User: How can an antibody grip a surface that mixes aromatic rings, charged side chains and exposed backbone? The target is the HARP domain of Xenopus tropicalis SWI/SNF-related matrix-associated actin-dependent regulator of chromatin subfamily A-like protein 1.

Target: PSATLRGRCILVSRSRFEMEIGYHAEIIGLFKQMNTRNYDTKTRKWSFMLEDYQKLMESVRNIQQVEVEPLP

Starting Fv: VH: QVQLVQSGAEVKKPGASVKVSCKASGYTFTSYTMNWVRQAPRQGLEWMGMIRTNRGTARYAQKFKDRVTMTRDTSTSTVYMELSSLRSEDTAVYYCARLSNGSGNIIGLDYWGQGTLVTVSS VL: DIVMTQTPLSLSVTPGQPASISCRSSESPEDDVDLRSRYWYLHKPGQPPQLLIYLLSNRASGVPDRFSGSGSGTDFTLKISRVEAEDVGVYYCMQLEGVFMTFGGGTKVEIK

The predicted pose of the binder on its target:
Amino acid sequence: PSATLRGRCILVSRSRFEMEIGYHAEIIGLFKQMNTRNYDTKTRKWSFMLEDYQKLMESVRNIQQVEVEPLP
Amino acid sequence: QVQLVQSGAEVKKPGASVKVSCKASGYTFTSYTMNWVRQAPRQGLEWMGMIRTNRGTARYAQKFKDRVTMTRDTSTSTVYMELSSLRSEDTAVYYCARLSNGSGNIIGLDYWGQGTLVTVSS
Amino acid sequence: DIVMTQTPLSLSVTPGQPASISCRSSESPEDDVDLRSRYWYLHKPGQPPQLLIYLLSNRASGVPDRFSGSGSGTDFTLKISRVEAEDVGVYYCMQLEGVFMTFGGGTKVEIK
Repeated sequence: PSATLRGRCILVSRSRFEMEIGYHAEIIGLFKQMNTRNYDTKTRKWSFMLEDYQKLMESVRNIQQVEVEPLP
Repeated sequence: QVQLVQSGAEVKKPGASVKVSCKASGYTFTSYTMNWVRQAPRQGLEWMGMIRTNRGTARYAQKFKDRVTMTRDTSTSTVYMELSSLRSEDTAVYYCARLSNGSGNIIGLDYWGQGTLVTVSS
Repeated sequence: DIVMTQTPLSLSVTPGQPASISCRSSESPEDDVDLRSRYWYLHKPGQPPQLLIYLLSNRASGVPDRFSGSGSGTDFTLKISRVEAEDVGVYYCMQLEGVFMTFGGGTKVEIK
């Protein structure tokens, strides 16, 4: 298996996206820093308003062993 | 096979500095963060900090942040931990350990160096 | 400042008998995401520490199935169903929060 954790961004509405990715403690820390974060305990998914998109993607690029596909 | 080989034991006087090296082999050096953990005699394990080997940026435990510097050299696949203003309570075995943070079966400090004894005595 | 409190400080176990080591975090997890940031390491004499349990309950490669991890709330536990001579050493819990790691104080396991 690859050493790299792979994730992707998915639009879930006109104004919100989810980042779909496996568990990673540092990424969870970044999610909790986003002003528009939402964690749905039922689905276990994190979502954000698009205003946080660039900040989140830039921060995730600094984390070793992680690659996230941007929004299409 | 993954290996982390550390520099040899050191004896230092209080007030001096020590720089311990950790040479990695058997994997892509810049894909994994390196962590430093120490153990003083009759004490537990104590995390000191980590360095991102791809970018060279580091984060330190609050206790050490004013005295520790972690660096790396990608051309030799080596990380360094330097601790300054040494005190007798800094006598410890210092370990480097690789953090696996991705897909795959193991997430955690999966490979450790052999340890480096640093003795601080007057 | 997170404090990880391990109990007991030491165990003296007859070979073949079970052992249980507990760890308590000074901070309550906010949700089930935080529960998976919990780990166990074994430090045998003369060797570097080794990873036993990651993400609360997963055994690292090569770790026998007599080791198991579990937990809820602030508490998590390592169980050894049948202690063997090779299990001697000091066991440490650890919590990973972001990039920061906090180890418990250790539990020494000895054979009677």

Expert: It needs to cover nonpolar surface while finding partners for the polar groups it buries. All structures and binding outcomes here come from computation, not experiment. Binder residues carry HC or LC for heavy or light chain, unlabelled residues are the target's, and numbering is sequential along each chain. The parent sequence is the best design so far.

User: LC Glu30 in CDR-L1 grazes Lys32. Is the LC E30D variant better, worse or a tie?

Expert: A predicted tie. The shorter aspartate forms a salt bridge with Lys32, perhaps gaining only what it costs to shed water.

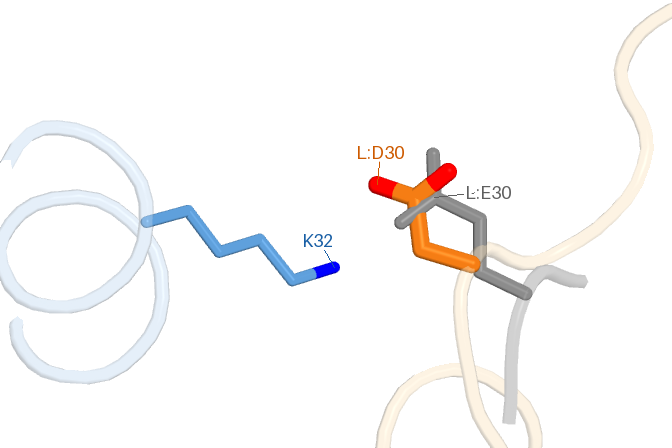
LC E30D beside Lys32, with the old side chain gray, the new one orange and target residues blue. The close-ups each come from a single predicted structure, whose polar contacts are dashed; the description keeps to bonds found in a majority of the models.

User: HC Asn54 rests against Gln64, HC Asn101 skims His24, Gln64 and Gln65, and LC Arg36 lies against Tyr23. What happens with HC N54H/N101S plus LC R36W?

Expert: Predicted binding stays put. Histidine hydrogen-bonds to Gln64, serine bonds to the Ser2 and Ala3 backbone, and tryptophan keeps the Tyr23 contact. The new bonds may merely replace bonds to water.

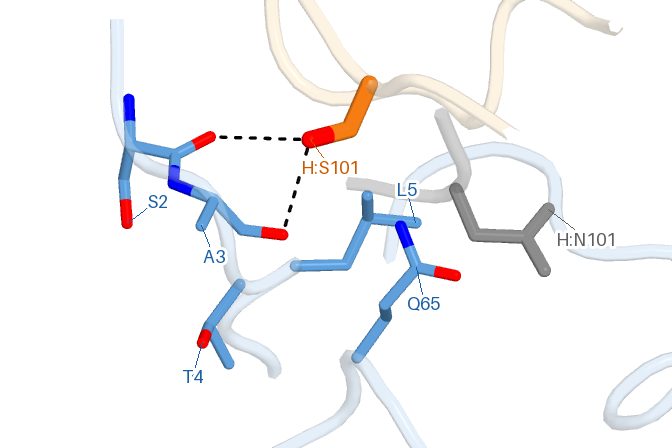
HC N101S near Ser2, Ala3 and Gln65, with the old binder overlaid on the new pose.

User: LC Asp31 in CDR-L1 leans on Tyr39. Is LC D31N enhancing, neutral or detrimental?

Expert: Enhancing, by prediction, so it joins the parent sequence. Asparagine touches both Tyr39 and Trp46. A neutral amide probably sits more easily against these rings than a charged carboxylate.

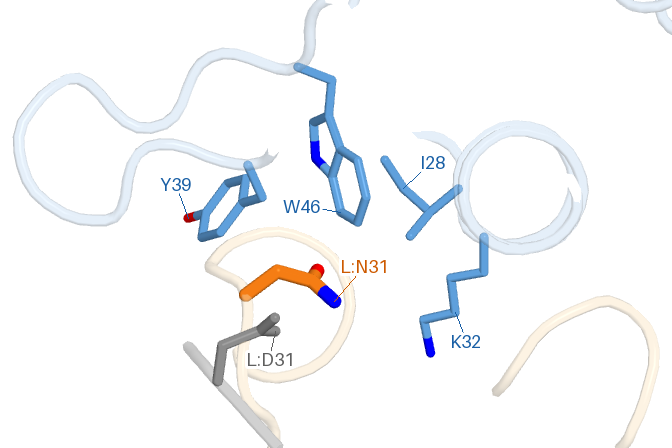
LC D31N with Ile28, Lys32, Tyr39 and Trp46.

User: HC Ile51 in CDR-H2 hardly reaches Gln64. After HC I51Y, is binding more or less avid?

Expert: Apparently neither; modelled binding looks unchanged. Tyrosine finds no lasting contact, so its ring presumably has little to contribute.

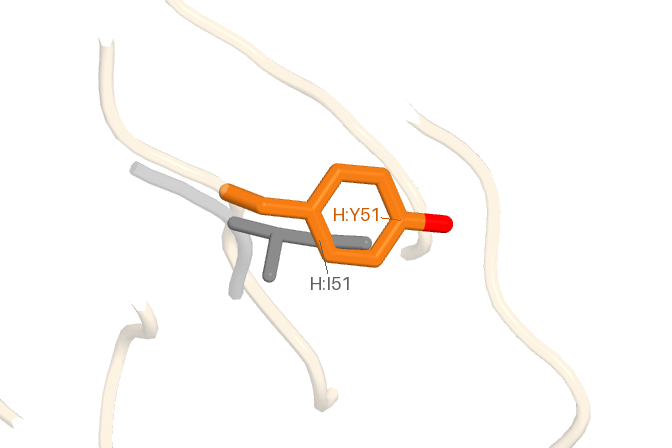
HC I51Y, with no target residue close enough to draw.

User: HC Asn101 in CDR-H3 sits against Gln65. How does HC N101L compare with the parent sequence?

Expert: It is predicted to outperform it and is carried forward. Leucine contacts Ala3, Thr4 and Gln65, while the backbones of HC Leu99 and HC Ile106 gain hydrogen bonds to Gln65 and Tyr23, respectively. Nonpolar packing may help seat the whole loop.

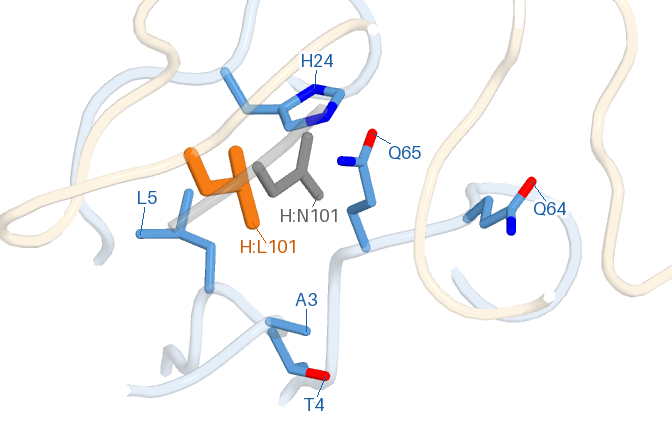
HC N101L among Ala3, Thr4, Leu5 and Gln65.

User: HC Leu101 has those contacts, LC Asn31 touches Tyr39, and LC Val33 nestles among Tyr23, Ile28, Tyr39 and Trp46. Is binding diminished by HC L101N plus LC N31D/V33I?

Expert: Yes, predicted binding is greatly diminished. HC Asn101 and LC Asp31 make only glancing contacts, and LC Ile33 loses Tyr23. Undoing both retained mutations probably matters, though this variant cannot apportion the loss.

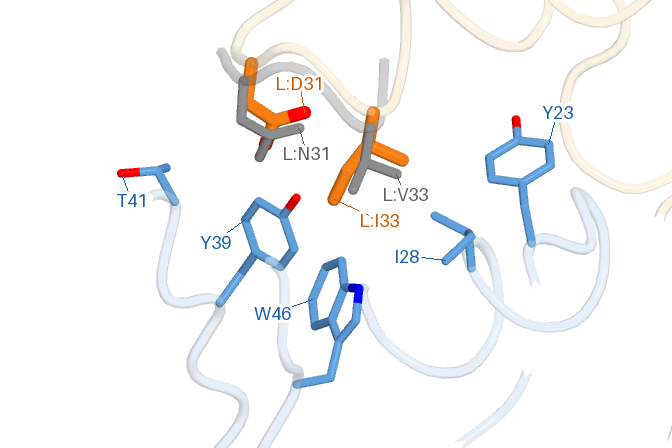
LC N31D/V33I near Tyr23, Ile28, Tyr39 and Trp46.

User: Take LC V33I alone, replacing the CDR-L1 valine in that cluster. Better, worse or a tie?

Expert: Worse, in the prediction. Isoleucine keeps Tyr23 and Tyr39 but loses Ile28 and Trp46, suggesting that extra bulk fits poorly in this loop arrangement.

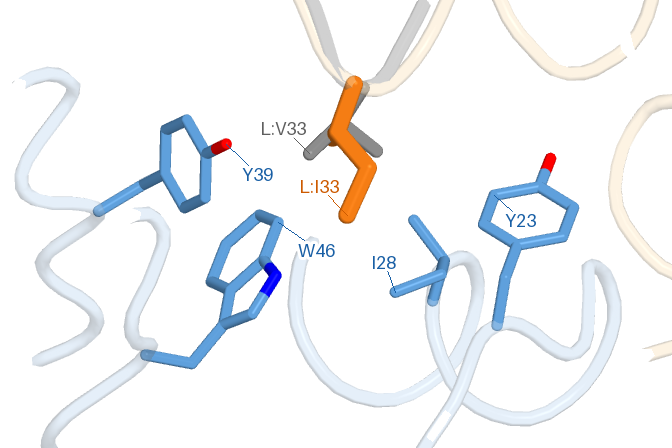
LC V33I with Tyr23, Ile28, Tyr39 and Trp46.

User: HC Arg52 in CDR-H2 forms a salt bridge with Glu26, bonds to the Asn62 backbone and touches Gln64. What does HC R52Y do to binding?

Expert: Computed binding holds steady. Tyrosine lies against Glu26 and hydrogen-bonds to it, which may compensate for the lost contacts.

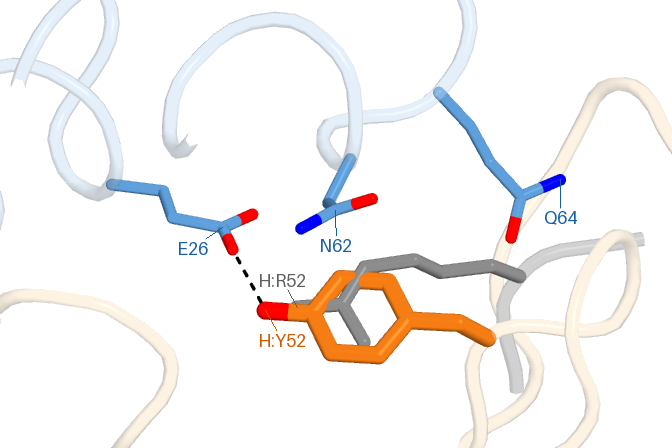
HC R52Y with Glu26, Asn62 and Gln64.

User: LC Val33 occupies the aromatic cluster, LC Arg36 meets Tyr23, and LC Val99 in CDR-L3 meets Glu26. How would you classify LC V33Y/R36W/V99H?

Expert: Detrimental to predicted affinity. Tyrosine bonds to the Arg44 backbone but loses Trp46, tryptophan contacts Arg44 instead of Tyr23, and histidine stays on Glu26. Crowding at LC position 33 is plausible but not isolated.

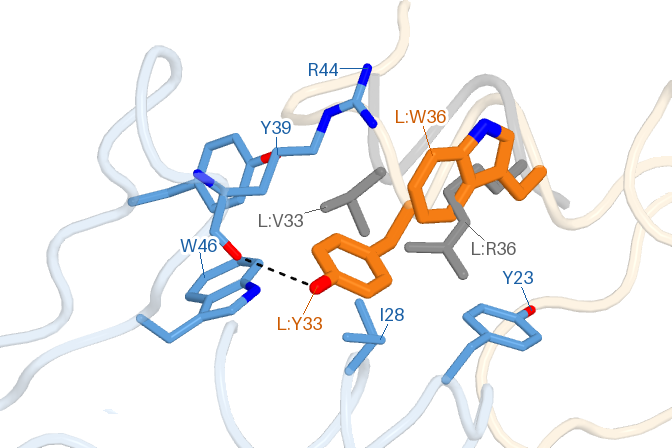
LC V33Y/R36W near Tyr23, Tyr39, Arg44 and Trp46.

User: LC Asp32 in CDR-L1 hydrogen-bonds to Tyr39 and pairs with Arg44. Does the LC D32I variant bind more or less avidly?

Expert: Less avidly, the prediction suggests. Isoleucine can make neither polar interaction and finds no stable contact, while LC Asn31 slips off Tyr39. The aspartate probably anchors the loop in this parent sequence.

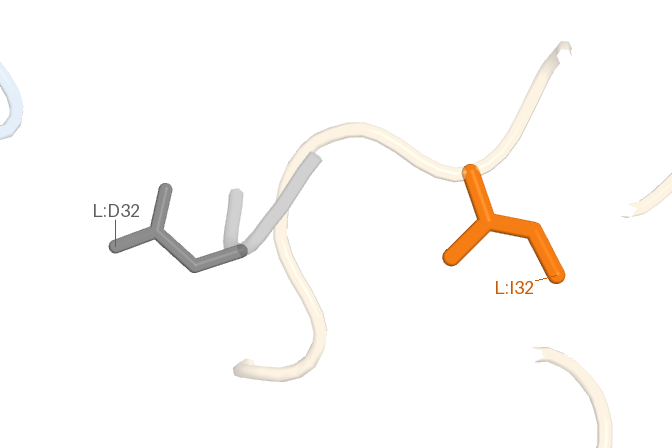
LC D32I, with the old binder overlaid on the new pose and no target residue near enough to draw.

User: LC Arg36 in CDR-L1 rests on Tyr23. Evaluate LC R36L against the parent sequence.

Expert: It is expected to match it. Leucine also rests on Tyr23, so that contact seems not to need a charge.

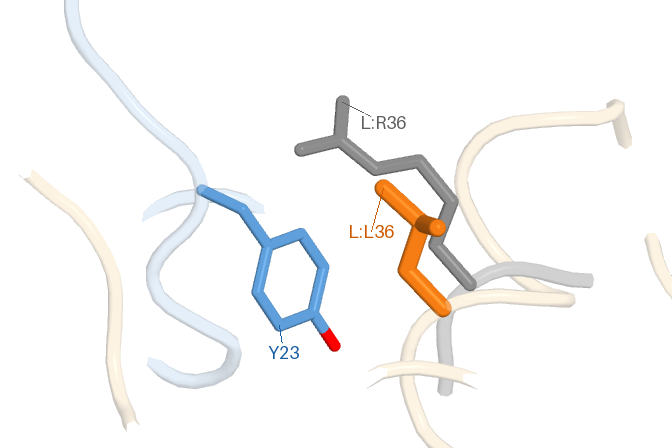
LC R36L beside Tyr23.

User: Is binding diminished when LC R36M replaces that same arginine on Tyr23?

Expert: No, it is undiminished in the model. Methionine keeps the contact, plausibly standing in for arginine's hydrocarbon stem.

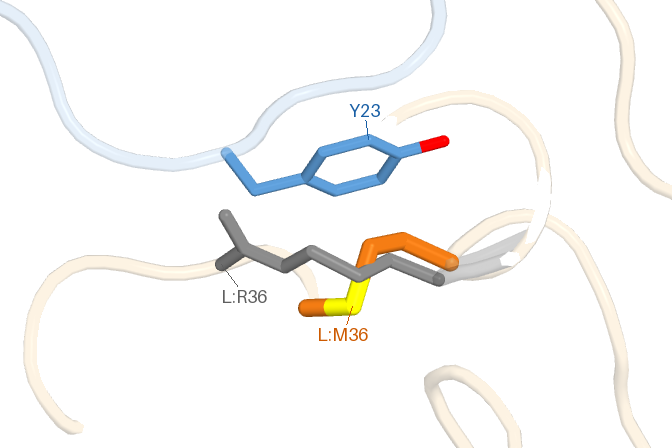
LC R36M beside Tyr23.

User: HC Ser31 in CDR-H1 brushes Ala3, Gln64 and Gln65; HC Leu101 contacts Ala3, Thr4 and Gln65; LC Gly98 skims Ala25 and Glu26. Is HC S31Y/L101Y plus LC G98M better, worse or a tie?

Expert: Worse, as computed. HC Tyr31 meets Ala3 and Gln65, and LC Met98 reaches Glu26, Gly29 and Leu30, but HC Tyr101 trades leucine's partners for His24. That trade may outweigh the added packing, though any of the mutations could contribute.

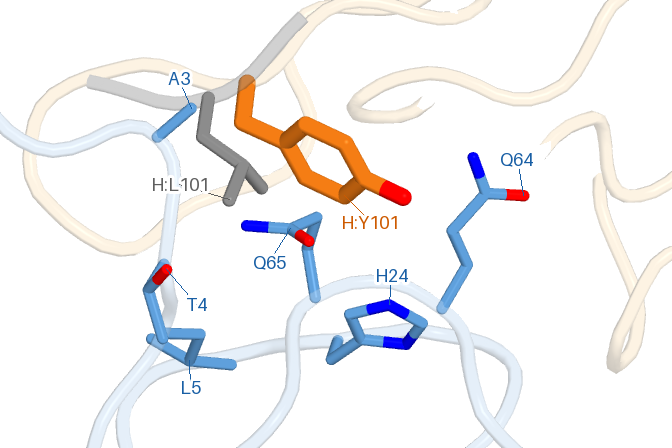
HC L101Y near Ala3, Thr4, His24 and Gln65.

User: HC Ile106 in CDR-H3 pairs backbones with Tyr23 and touches His24, LC Val33 sits in the aromatic cluster, and LC Leu96 in CDR-L3 touches Ala25. What happens with HC I106Q plus LC V33I/L96H?

Expert: Predicted binding increases, and all three enter the parent sequence. Glutamine keeps the old contacts, lies against Tyr23 and bonds to the Ala25 backbone, while histidine stays on Ala25. CDR-L1 changes partners: LC Ile33 only grazes Tyr39, and LC Asp32 swaps Arg44 for Arg37. Since LC V33I alone is unfavorable, the gain probably involves one or both of its companions.

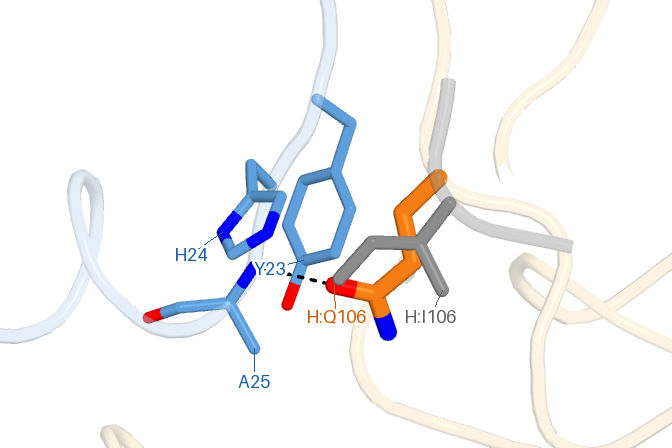
HC I106Q with Tyr23, His24 and Ala25.

User: HC Arg55 in CDR-H2 now just brushes Arg61 and Asn62. Is HC R55Q enhancing, neutral or detrimental?

Expert: Neutral for computed affinity. Glutamine makes no persistent contact, and there is probably little to lose here.

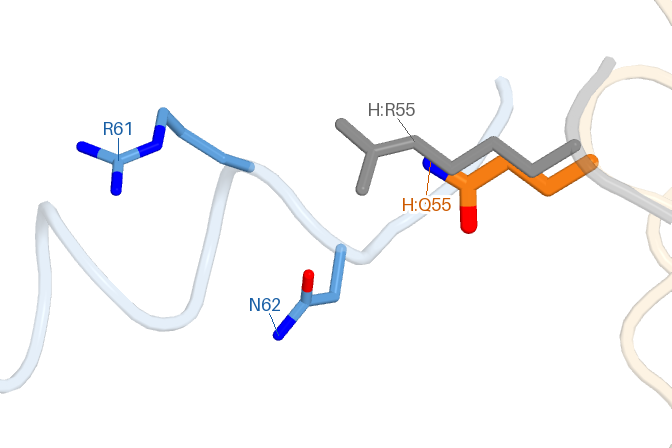
HC R55Q near Arg61 and Asn62.

User: LC Asp32 pairs with Arg37, touches Tyr39 and Trp46, and bonds through its backbone to Lys32. After LC D32Q, is binding more or less avid?

Expert: Neither, by prediction. Glutamine has no steady partner, but LC Asn31 picks up the Lys32 bond and LC Ile33 takes over both rings. Such compensation may explain the contrast with LC D32I in the earlier parent sequence.

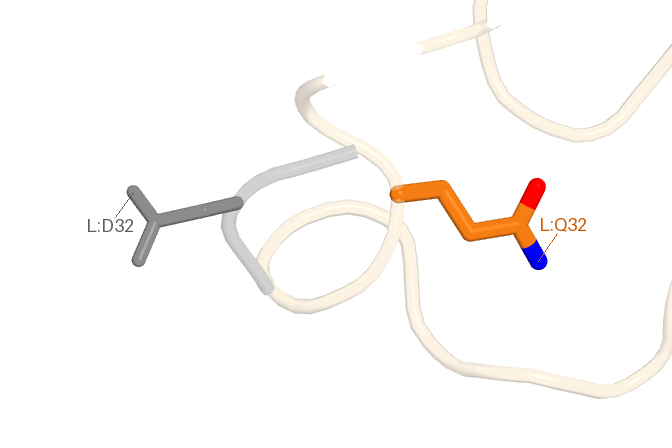
LC D32Q, with the old binder overlaid on the new pose and no target residue near enough to draw.

User: HC Asn105 in CDR-H3 bonds to the Tyr23 backbone. How does HC N105G compare?

Expert: It probably matches the parent sequence in modelled binding. Glycine only skims Leu5 and Tyr23, so the bond appears dispensable, or is offset by shifts in CDR-L1.

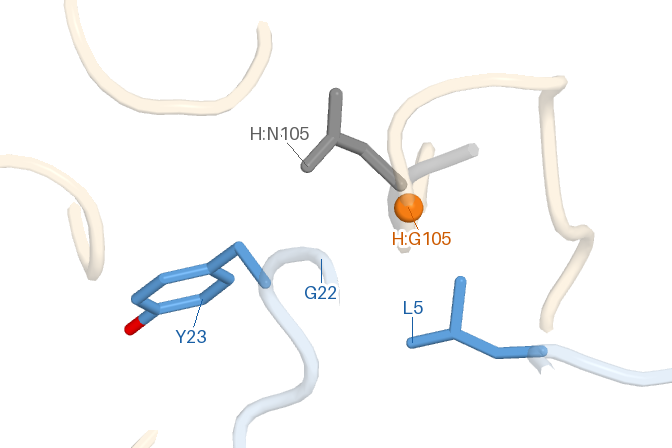
HC N105G near Leu5, Gly22 and Tyr23.

User: HC Met50 in CDR-H2 scarcely reaches Glu26. Is binding diminished in the HC M50F variant?

Expert: No, it is predicted to be about the same. Phenylalanine is equally marginal to Glu26, suggesting a peripheral position.

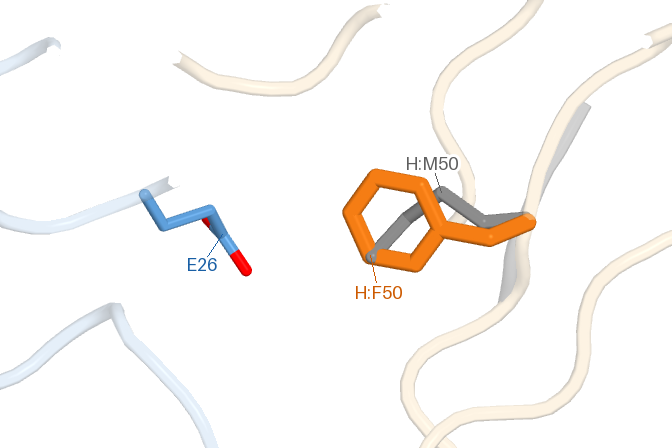
HC M50F near Glu26.

User: HC Thr30 bonds through its backbone to Gln64, LC Asp34 touches Tyr23 and Tyr39, and LC Arg36 touches Tyr23 and the like-charged Arg44. Is HC T30K plus LC D34F/R36W better, worse or a tie?

Expert: A computed tie. Lysine keeps the backbone bond, phenylalanine meets Ile28, Lys32 and Trp46, and tryptophan covers Tyr23 and Arg44 without charge repulsion. The contacts do not clearly explain why nothing is gained.

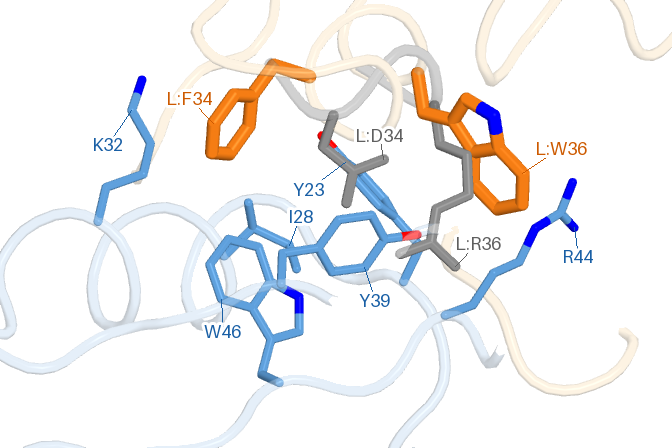
LC D34F/R36W among Tyr23, Ile28, Lys32, Arg44 and Trp46.

User: Which design ranks highest overall?

Expert: The one carrying HC N101L/I106Q and LC D31N/V33I/L96H. It is predicted to bind far better than the start, with a confidently modelled interface.

Its sequence: VH: QVQLVQSGAEVKKPGASVKVSCKASGYTFTSYTMNWVRQAPRQGLEWMGMIRTNRGTARYAQKFKDRVTMTRDTSTSTVYMELSSLRSEDTAVYYCARLSLGSGNQIGLDYWGQGTLVTVSS VL: DIVMTQTPLSLSVTPGQPASISCRSSESPENDIDLRSRYWYLHKPGQPPQLLIYLLSNRASGVPDRFSGSGSGTDFTLKISRVEAEDVGVYYCMQHEGVFMTFGGGTKVEIK

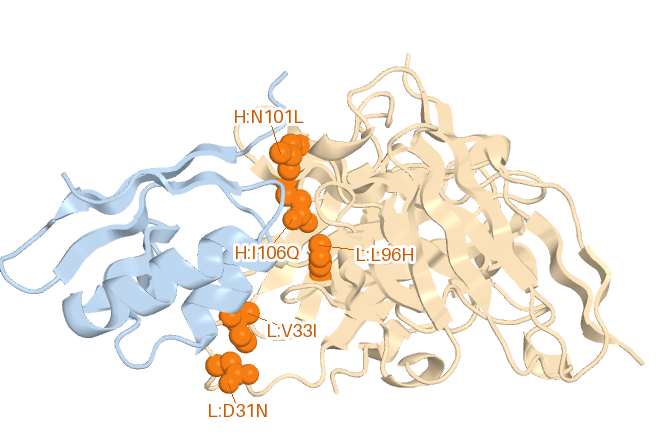
The final complex, with the target pale blue, the binder pale orange and side chains that differ from the start as orange spheres.

User: What does this target want from a binder?

Expert: The predictions favor leucine at HC 101, against Ala3, Thr4, Leu5 and Gln65, and a neutral amide over an acid at LC 31, at least while it faces the aromatic cluster. They also favor HC Gln106, which bonds to the Tyr23 and Ala25 backbone, in combination with LC Ile33 and LC His96. Around these, HC Thr30 and HC Thr53 hydrogen-bond to Gln64, and LC Glu97 pairs with Lys32. HC 52 offers Glu26 a hydrogen-bond donor, either arginine or tyrosine, while LC 36 can cover Tyr23 with arginine, leucine or methionine.

They argue against asparagine and, less certainly, tyrosine at HC 101. While CDR-L1 sits in the aromatic cluster, they also disfavor enlarging LC Val33 on its own or replacing LC Asp32 with isoleucine. An extra salt bridge or hydrogen bond often leaves predicted binding unchanged, so each side chain is best judged together with its loop.